A phenylalanine on a helix, surrounded by other nonpolar side chains and flanked by acidic ones, marked the binding site on the target, a response regulator receiver protein from Ktedonobacter. A 92-residue minibinder lay across this site on its first two helices.

Target sequence: MPNVYGPEDLTKQSRKTILVVEDDIHVGYFLAQALKEEVSYKVIFATDGLQALRMIRTVLPDLILLDYHLPHMDGFELIDHLRASTESEHIPVILISGNLPERLPKRKNVMYLKKPFELDALLQHVTDLLERSTPA

Starting binder sequence: NEEEKKERLEKLLDYLYKIKDRVVLLIRKKNKAKGKKEKEKYKKKAGNLLLTLEAGLEFIEKRAKEVPGVDKNKIELLKKELERLKEEAKKQ

This is the structural model for those sequences.
């Protein structure tokens, strides 16, 4: 039986993965669905920073959308964990918050996005950051 | 196809309605809270969700103009609820 199916399966190897970290499950589902519909990325979802770190050990995302206010571990703590590992230190992060401090510490490969934001602008930032990735 | 686009937008709208329900619950908790710290906690949480709900509604409304058959009455009802909830969240 022939099991060679579609060149589309081969092109999925270039498909980027976005991790959404958001403690409100319906906000997370909304963002994941919006990303899938508009930009054809693979999206995975975590509800807290510890779950996010566990998932990253299994699947390295190409970009992380991260709410600042997470249970147990805030967004900066999560970013610091990511930067401490050579496997994840390069992953771009968009940090989303309604309450960004006036003084934001500089962190490598982190974009800060204040609420309220236009969701179309968020989608464009995602595309821009993922297109900056050097082809392997 | 157009029918798949409609279904996706309606699913997104359903998620926004669930976020709205959570805002209602947070405002109820704010109104029943006895300490100022607890009231401010729920008020802040509701406010943050309201910002997300507003962004999501703008996103859906823009797309709904281009997709036939999307229930625009359901969108308008949620917009009215958003404005009401913004006022309720400000109350002490």
């Amino acid at each position: 039986m022939p099991n060679v199916y579609g060149p589309e399966d081969l092109t999925k190897q270039s498909r980027k993965t976005i991790l959404v970290v958001e403690d409100d499950i319906h906000v997370g589902y909304f963002l994941a669905q919006a990303l899938k519909e508009e930009v054809s990325y693979k999206v995975i979802f975590a509800t807290d920073g510890l779950q996010a770190l566990r998932m990253i050990r299994t699947v390295l995302p190409d970009l992380i959308l991260l709410d600042y206010h997470l249970p147990h571990m805030d967004g900066f703590e999560l970013i610091d964990h990511l930067r401490a590992s050579t496997e994840s230190e390069h992953i771009p992060v968009i940090l989303i918050s309604g309450n960004l401090p006036e003084r934001l510490p500089k962190r490598k490969n982190v974009m800060y996005l204040k609420k309220p934001f236009e969701l179309d602008a968020l989608l464009q930032h995602v595309t821009d950051l993922l297109e900056r990735s050097t082809p392997a | 196809n157009e029918e798949e686009k409609k279904e996706r937008l309606e699913k997104l709208l359903d998620y926004l309605y669930k976020i709205k329900d959570r805002v209602v619950l947070l405002i109820r908790k704010k109104n029943k809270a006895k300490g100022k710290k607890e009231k401010e906690k729920y008020k802040k949480k509701a406010g943050n969700l309201l910002l997300t709900l507003e962004a999501g509604l703008e996103f859906i409304e823009k797309r709904a103009k281009e997709v036939p058959g999307v229930d625009k009455n359901k969108i308008e009802l949620l917009k009215k609820e958003l404005e009401r909830l913004k006022e309720e969240a400000k109350k002490q």

All structures here were computed, and each outcome reflects a predicted assessment of the interface, not a measured affinity.

The phenylalanine was the target's F30. In the starting model, binder helix 1 ran past it and past the target's H26, Y29 and Q33, while helix 2 reached the target's K115, L119 and D120. Each round made one replacement in the parent, meaning the best design up to that point, and was judged against it.

## Round 1: K62Y

With K62Y in the binder, predicted binding went down sharply. K62, on helix 2, had formed a salt bridge with the target's D120, whereas the tyrosine found no lasting partner. Losing the positive charge beside this aspartate was the likely cost, and a new salt bridge from binder R8 to target E37 did not make up for it.

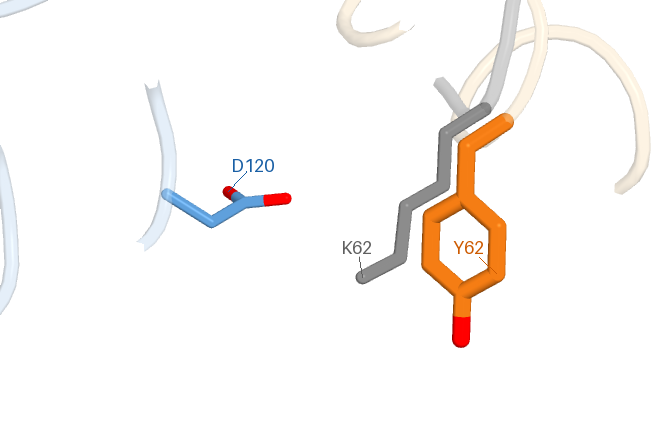
K62Y beside the target's D120, with the old side chain in gray, the new one in orange and target residues in blue. In every panel, a dashed line is a polar contact in that particular model; a bond that most other predictions lack is treated as absent in the text.

## Round 2: F59Y

The predicted outcome for F59Y, relative to the parent, was a wash. F59, on helix 2, rested against the target's A34, E38, L119, D120 and L123. Tyrosine kept these contacts except for D120 and added a hydrogen bond to E38. The shared ring apparently did the important work, and the parent kept F59.

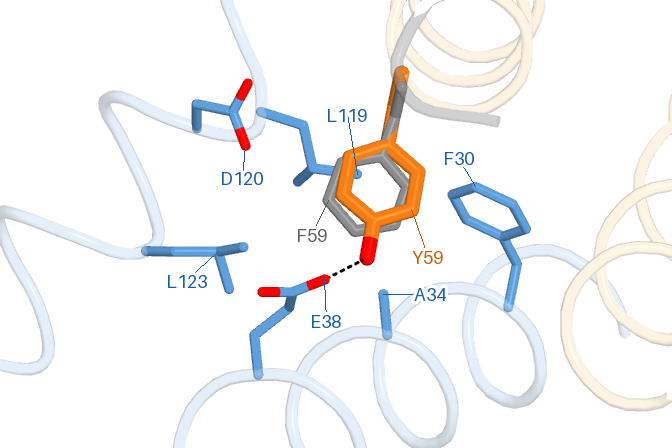
F59Y among the target's F30, A34, E38, L119, D120 and L123.

## Round 3: I19H

Predicted affinity following I19H turned out far lower. I19, on helix 1, had leaned on the target's H26 and V27. The variant could not be placed reliably on the target, so its contacts offered no explanation. A rigid imidazole ring may have been too bulky for the space.

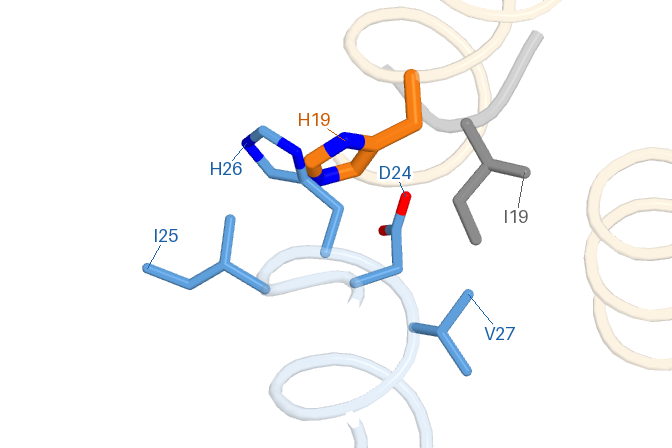
I19H near the target's D24, I25, H26 and V27, with the variant laid onto the parent's pose.

## Round 4: I19S

When introduced into the binder, I19S improved predicted binding. Serine gave up the isoleucine's contacts with target H26 and V27 and hydrogen-bonded to target D24. On helix 2, A55 gained contact with the target's F117, although E58 came close to the like-charged target E118. Given the histidine result, the position seemed to suit a small polar side chain in particular. The I19S design became the parent.

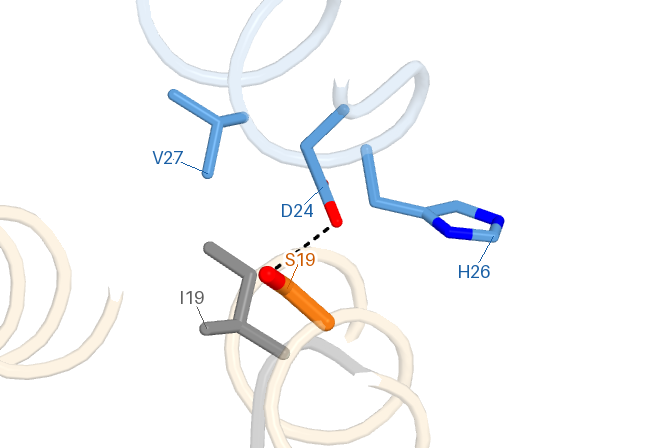
I19S with the target's D24, H26 and V27.

## Round 5: R63K

Making R63K sent predicted binding down. R63, on helix 2, formed salt bridges with the target's E38 and D120, but lysine only grazed them, and binder F59 lost contact with target A34. Charge alone was apparently not enough: arginine's longer reach and broad guanidinium group probably let it span the two carboxylates.

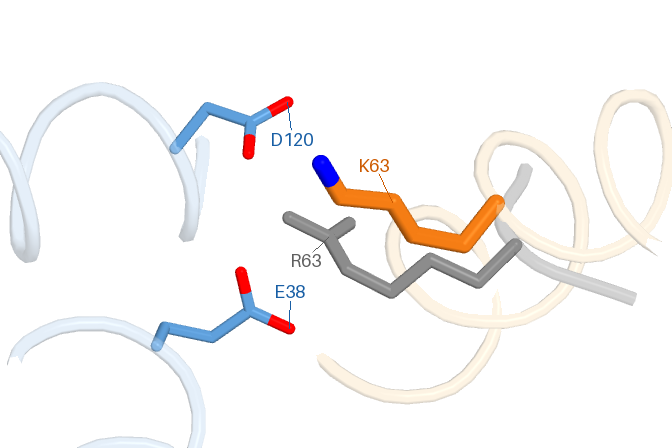
R63K with the target's E38 and D120.

## Round 6: F59I

Against the parent, the computed outcome for F59I was a large loss. Isoleucine touched the target's F30 and L119 but let go of A34, E38, D120 and L123. Binder R63 also lost its salt bridge to target D120. Since tyrosine had been tolerated, this patch seemed to need the length and flat face of an aromatic ring.

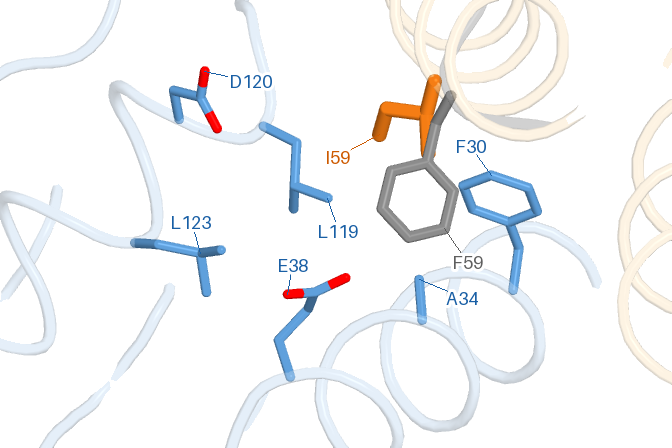
I59 replacing F59 among the target's F30, A34, E38, L119, D120 and L123.

## Round 7: N1G

Modelled affinity after N1G was essentially unchanged. Neither asparagine nor glycine at the binder's N-terminus made a persistent contact with the target, so there was probably little to gain or lose. The replacement was not kept.

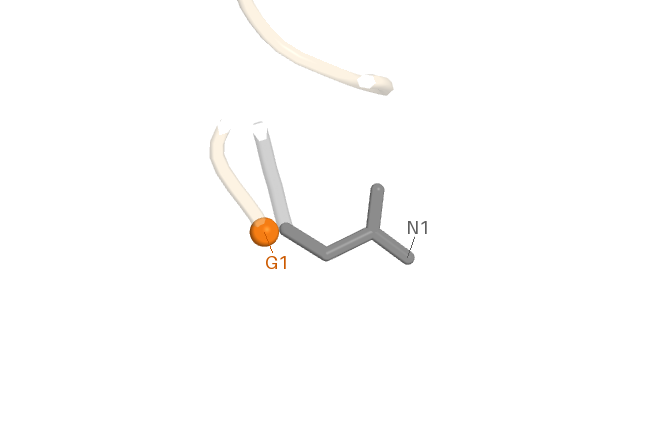
N1G, with no target residue close enough to be drawn.

## Round 8: L51V

Introducing L51V severely impaired predicted binding. Valine at this helix 2 position touched the target's K115 and P116, as leucine had, but contacts changed elsewhere. Binder L12 left target F30, K18 left target H26, and S19 lost its hydrogen bond to target D24. Binder R22 and L49 picked up target H26, and K11 formed a salt bridge with target E37. The shorter, β-branched side chain may have altered how the binder sat, though the local contacts did not explain the loss.

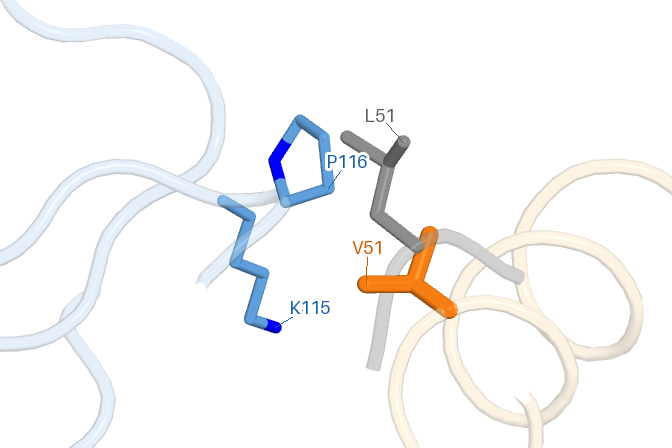
L51V against the target's K115 and P116.

## Round 9: R22Y

With R22Y in place, predicted binding fell steeply. R22, on helix 1, had formed salt bridges with the target's D23 and D24, while tyrosine lay against target H26 instead. Binder S19 and L49 lost their contacts with D24, and L49 took over from K18 in touching H26. Removing the positive charge seemed to loosen the binder's whole hold on this acidic loop.

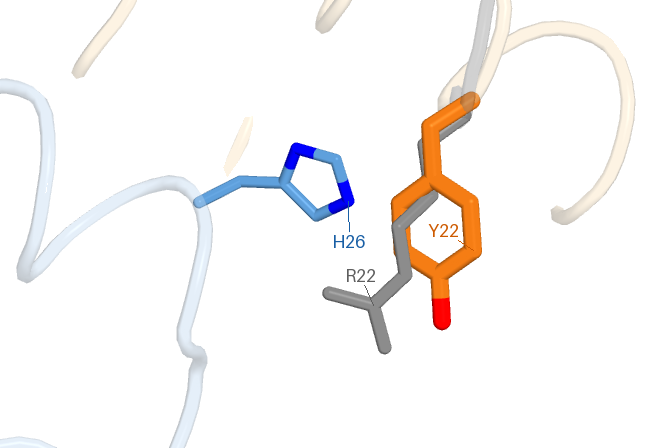
R22Y beside the target's H26, with the old binder laid onto the new pose.

## Round 10: Y15S

For Y15S, the predicted result was level with the parent. Y15, on helix 1, covered the target's H26, Y29 and F30, and serine reached only Y29. That so much side chain could go suggested that the tyrosine brought little net benefit. The parent stayed as it was.

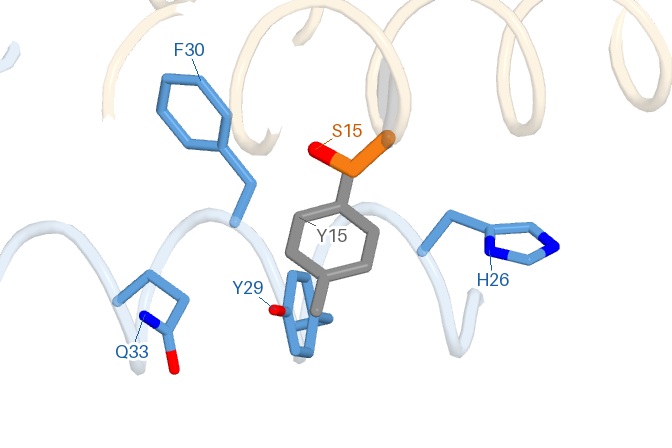
Y15S near the target's H26, Y29, F30 and Q33.

## Round 11: Y15L

Computed affinity following Y15L came out higher. Leucine retained the tyrosine's contacts with target H26, Y29 and F30. On helix 2, F59 gained contact with target F30, while L51 lost target P116. Leucine may have fitted these rings more comfortably than tyrosine while supplying nonpolar surface that serine lacked. Y15L joined I19S in the parent.

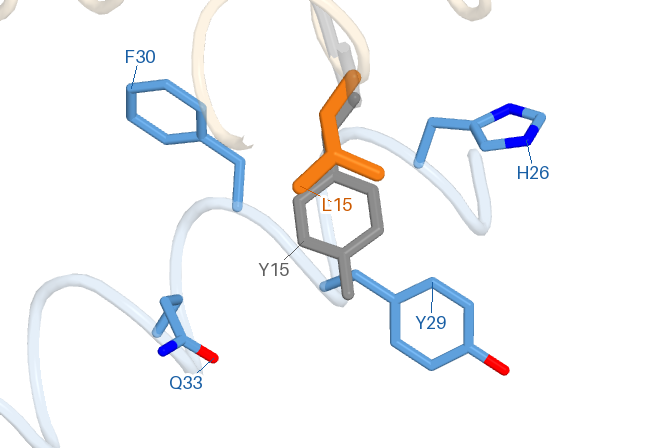
Y15L near the target's H26, Y29, F30 and Q33.

## Round 12: A55L

Once in the binder, A55L greatly weakened predicted binding. Leucine on helix 2 touched the target's F117, as alanine had, but the binder shifted. Its R8, L12 and L15 lost contact with target E37, F30 and H26, respectively. L12 now met target A34, L15 met target Q33, and R22 hydrogen-bonded to target H26. There was probably too little room against F117, so the added bulk displaced the binder.

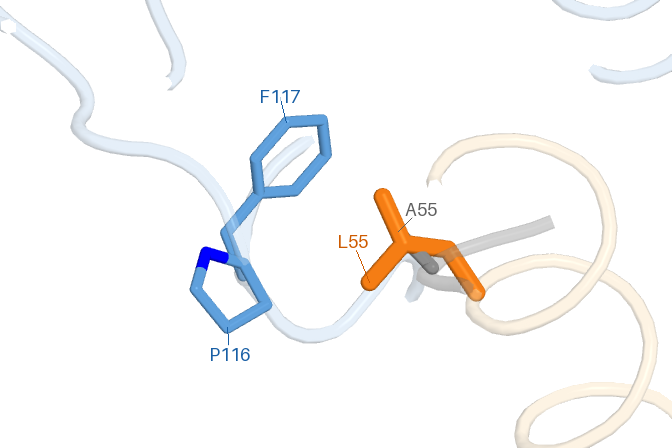
A55L with the target's P116 and F117.

## Round 13: G56L

Making G56L sent predicted binding up. G56, on helix 2, had only brushed the target's F30 and L119, whereas leucine nestled against target V27 and F30. It probably filled a nonpolar gap left by glycine, and leucine also favors a helix more than glycine does. G56L was carried forward in the new parent.

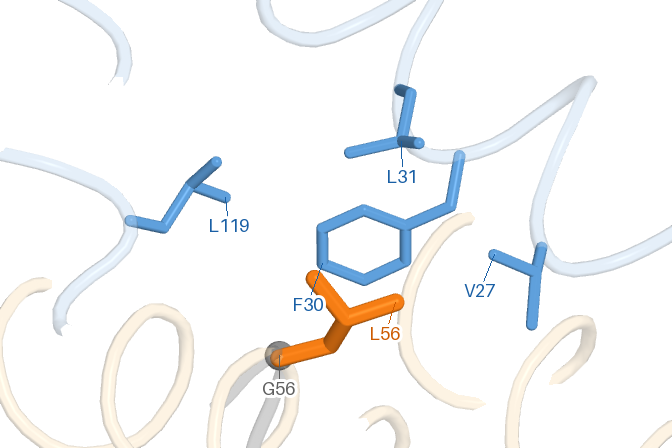
G56L among the target's V27, F30, L31 and L119.

## Round 14: R22K

Compared with the parent, R22K was predicted to be neither a gain nor a loss. Lysine kept the salt bridge to target D24 but not the one to D23, and binder F59 slipped off target A34. Set beside the tyrosine result, this suggested that a positive charge reaching D24 was what mattered. The parent retained R22.

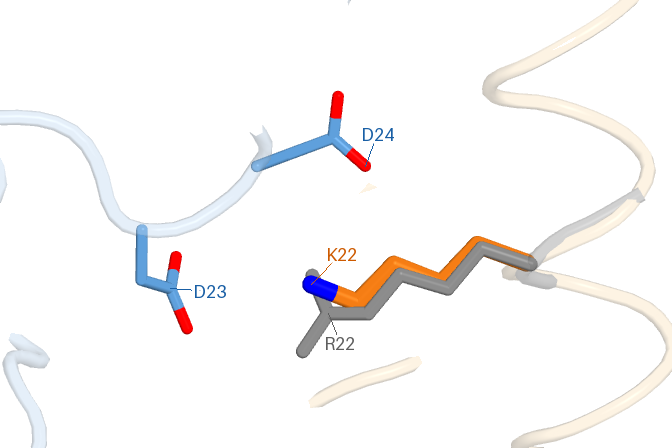
R22K with the target's D23 and D24.

## Round 15: L53I

Predicted affinity after L53I turned out much the same. L53, on helix 2, was at the fringe of the interface, just skimming the target's V27. Isoleucine made no lasting target contact, and binder F59 lost target A34. The position seemed too peripheral for this change of shape to matter, and L53 stayed.

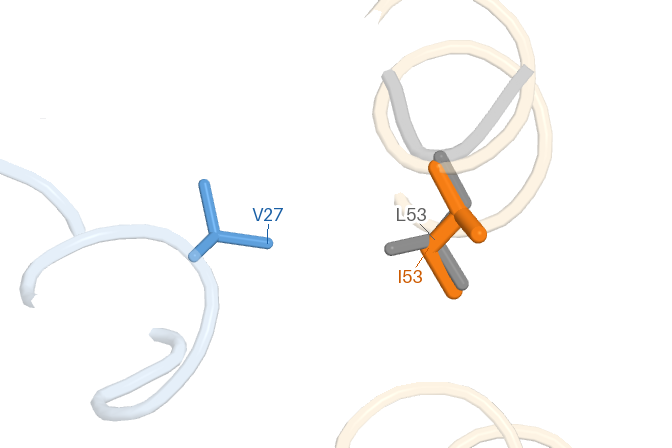
L53I near the target's V27.

## Round 16: T52I

When placed in the binder, T52I badly impaired predicted binding. T52, on helix 2, touched the target's V27 and hydrogen-bonded to target K115. Isoleucine kept V27 and added target F117 but had no hydroxyl for that bond, and a backbone hydrogen bond between binder N48 and K115 also disappeared. The extra nonpolar contact apparently could not replace this polar anchoring.

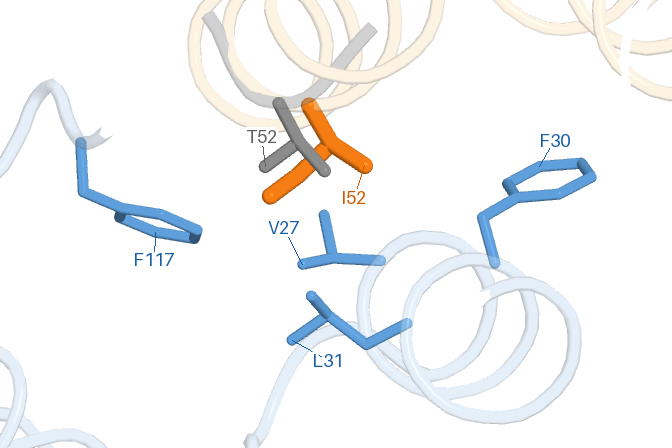
T52I with the target's V27, F30, L31 and F117, the old binder being laid onto the new pose.

## Round 17: R63L

With R63L, modelled binding dropped a long way. Leucine lost the arginine's salt bridges to target E38 and D120 and formed no stable contact in their place. Together with the lysine result, this implied that position 63 needed both charge and reach.

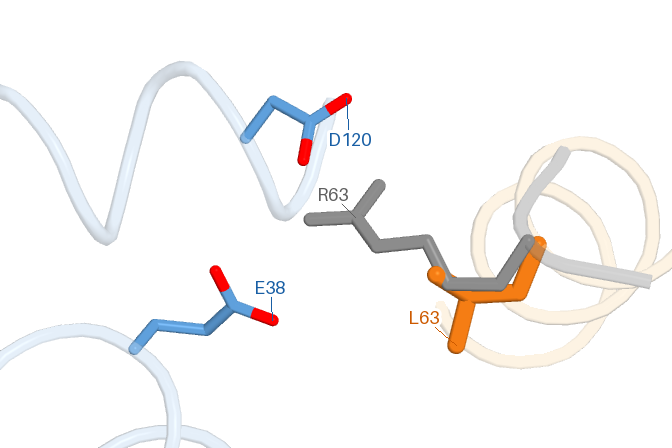
R63L with the target's E38 and D120.

## Round 18: K44E

The computed outcome for K44E, set against the parent, was a wash. K44, on helix 2, had no regular partner on the target. Glutamate touched the target's H69, while binder F59 lost target A34. Reversing the charge at this edge of the interface seemed to matter little, and the replacement was left out.

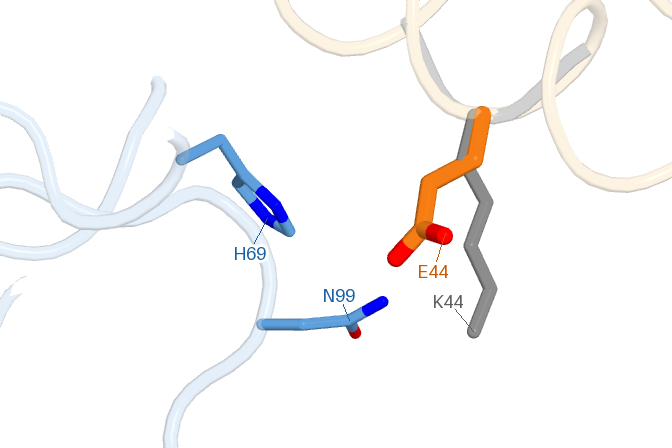
K44E near the target's H69 and N99.

## Round 19: K18Q

Predicted affinity following K18Q held about steady. K18, on helix 1, lay against the target's H26. Glutamine preserved that contact and added a hydrogen bond to the histidine, while binder F59 again lost target A34. A hydrogen bond in a spot probably open to water may have been worth little, and K18 was retained.

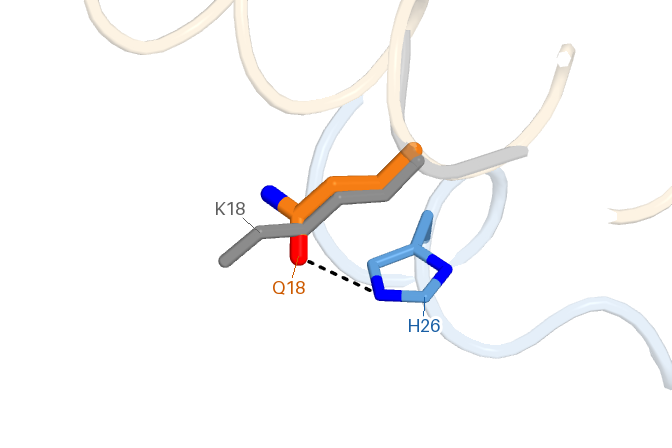
K18Q beside the target's H26.

## The final design

The best design was the parent from round 13, carrying I19S, Y15L and G56L. Its interface was modelled with confidence, and its predicted binding was far better than that of the starting binder.

Final binder sequence: NEEEKKERLEKLLDLLYKSKDRVVLLIRKKNKAKGKKEKEKYKKKAGNLLLTLEALLEFIEKRAKEVPGVDKNKIELLKKELERLKEEAKKQ

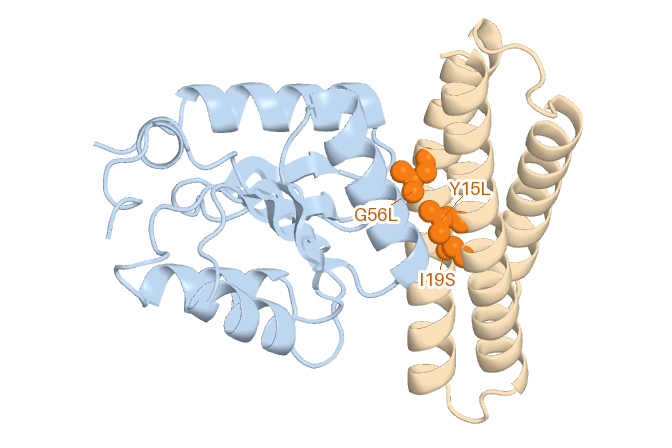
The final complex, with the target in pale blue, the binder in pale orange and the side chains that differ from the start as orange spheres.

## What the predictions favored

At the center, the predictions favored a nonpolar cover over the target's F30, supplied by binder L12, L15, L16, L56, F59 and I60. Leucine did better than tyrosine at 15 and better than glycine at 56. Position 59 called for an aromatic ring, phenylalanine or tyrosine, reaching the target's A34, L119 and L123.

Around that center, they favored matched polar partners. The target's D23–D24 loop suited a small serine at binder position 19 and arginine or lysine at 22. The target's E38 and D120 were best served by arginine at 63, with lysine at 62 also pairing with D120. Near the target's K115, the models preferred threonine at 52 for its hydrogen bond and leucine at 51, with a small alanine at 55 facing target F117.

The replacements to avoid, by these predictions, were those that removed the charge at 22, 62 or 63, shortened 63 to lysine, added bulk at 55, put histidine at 19, or put the β-branched valine at 51 or isoleucine at 52 or 59. The replacements tried at 1, 18, 44 and 53 made little difference.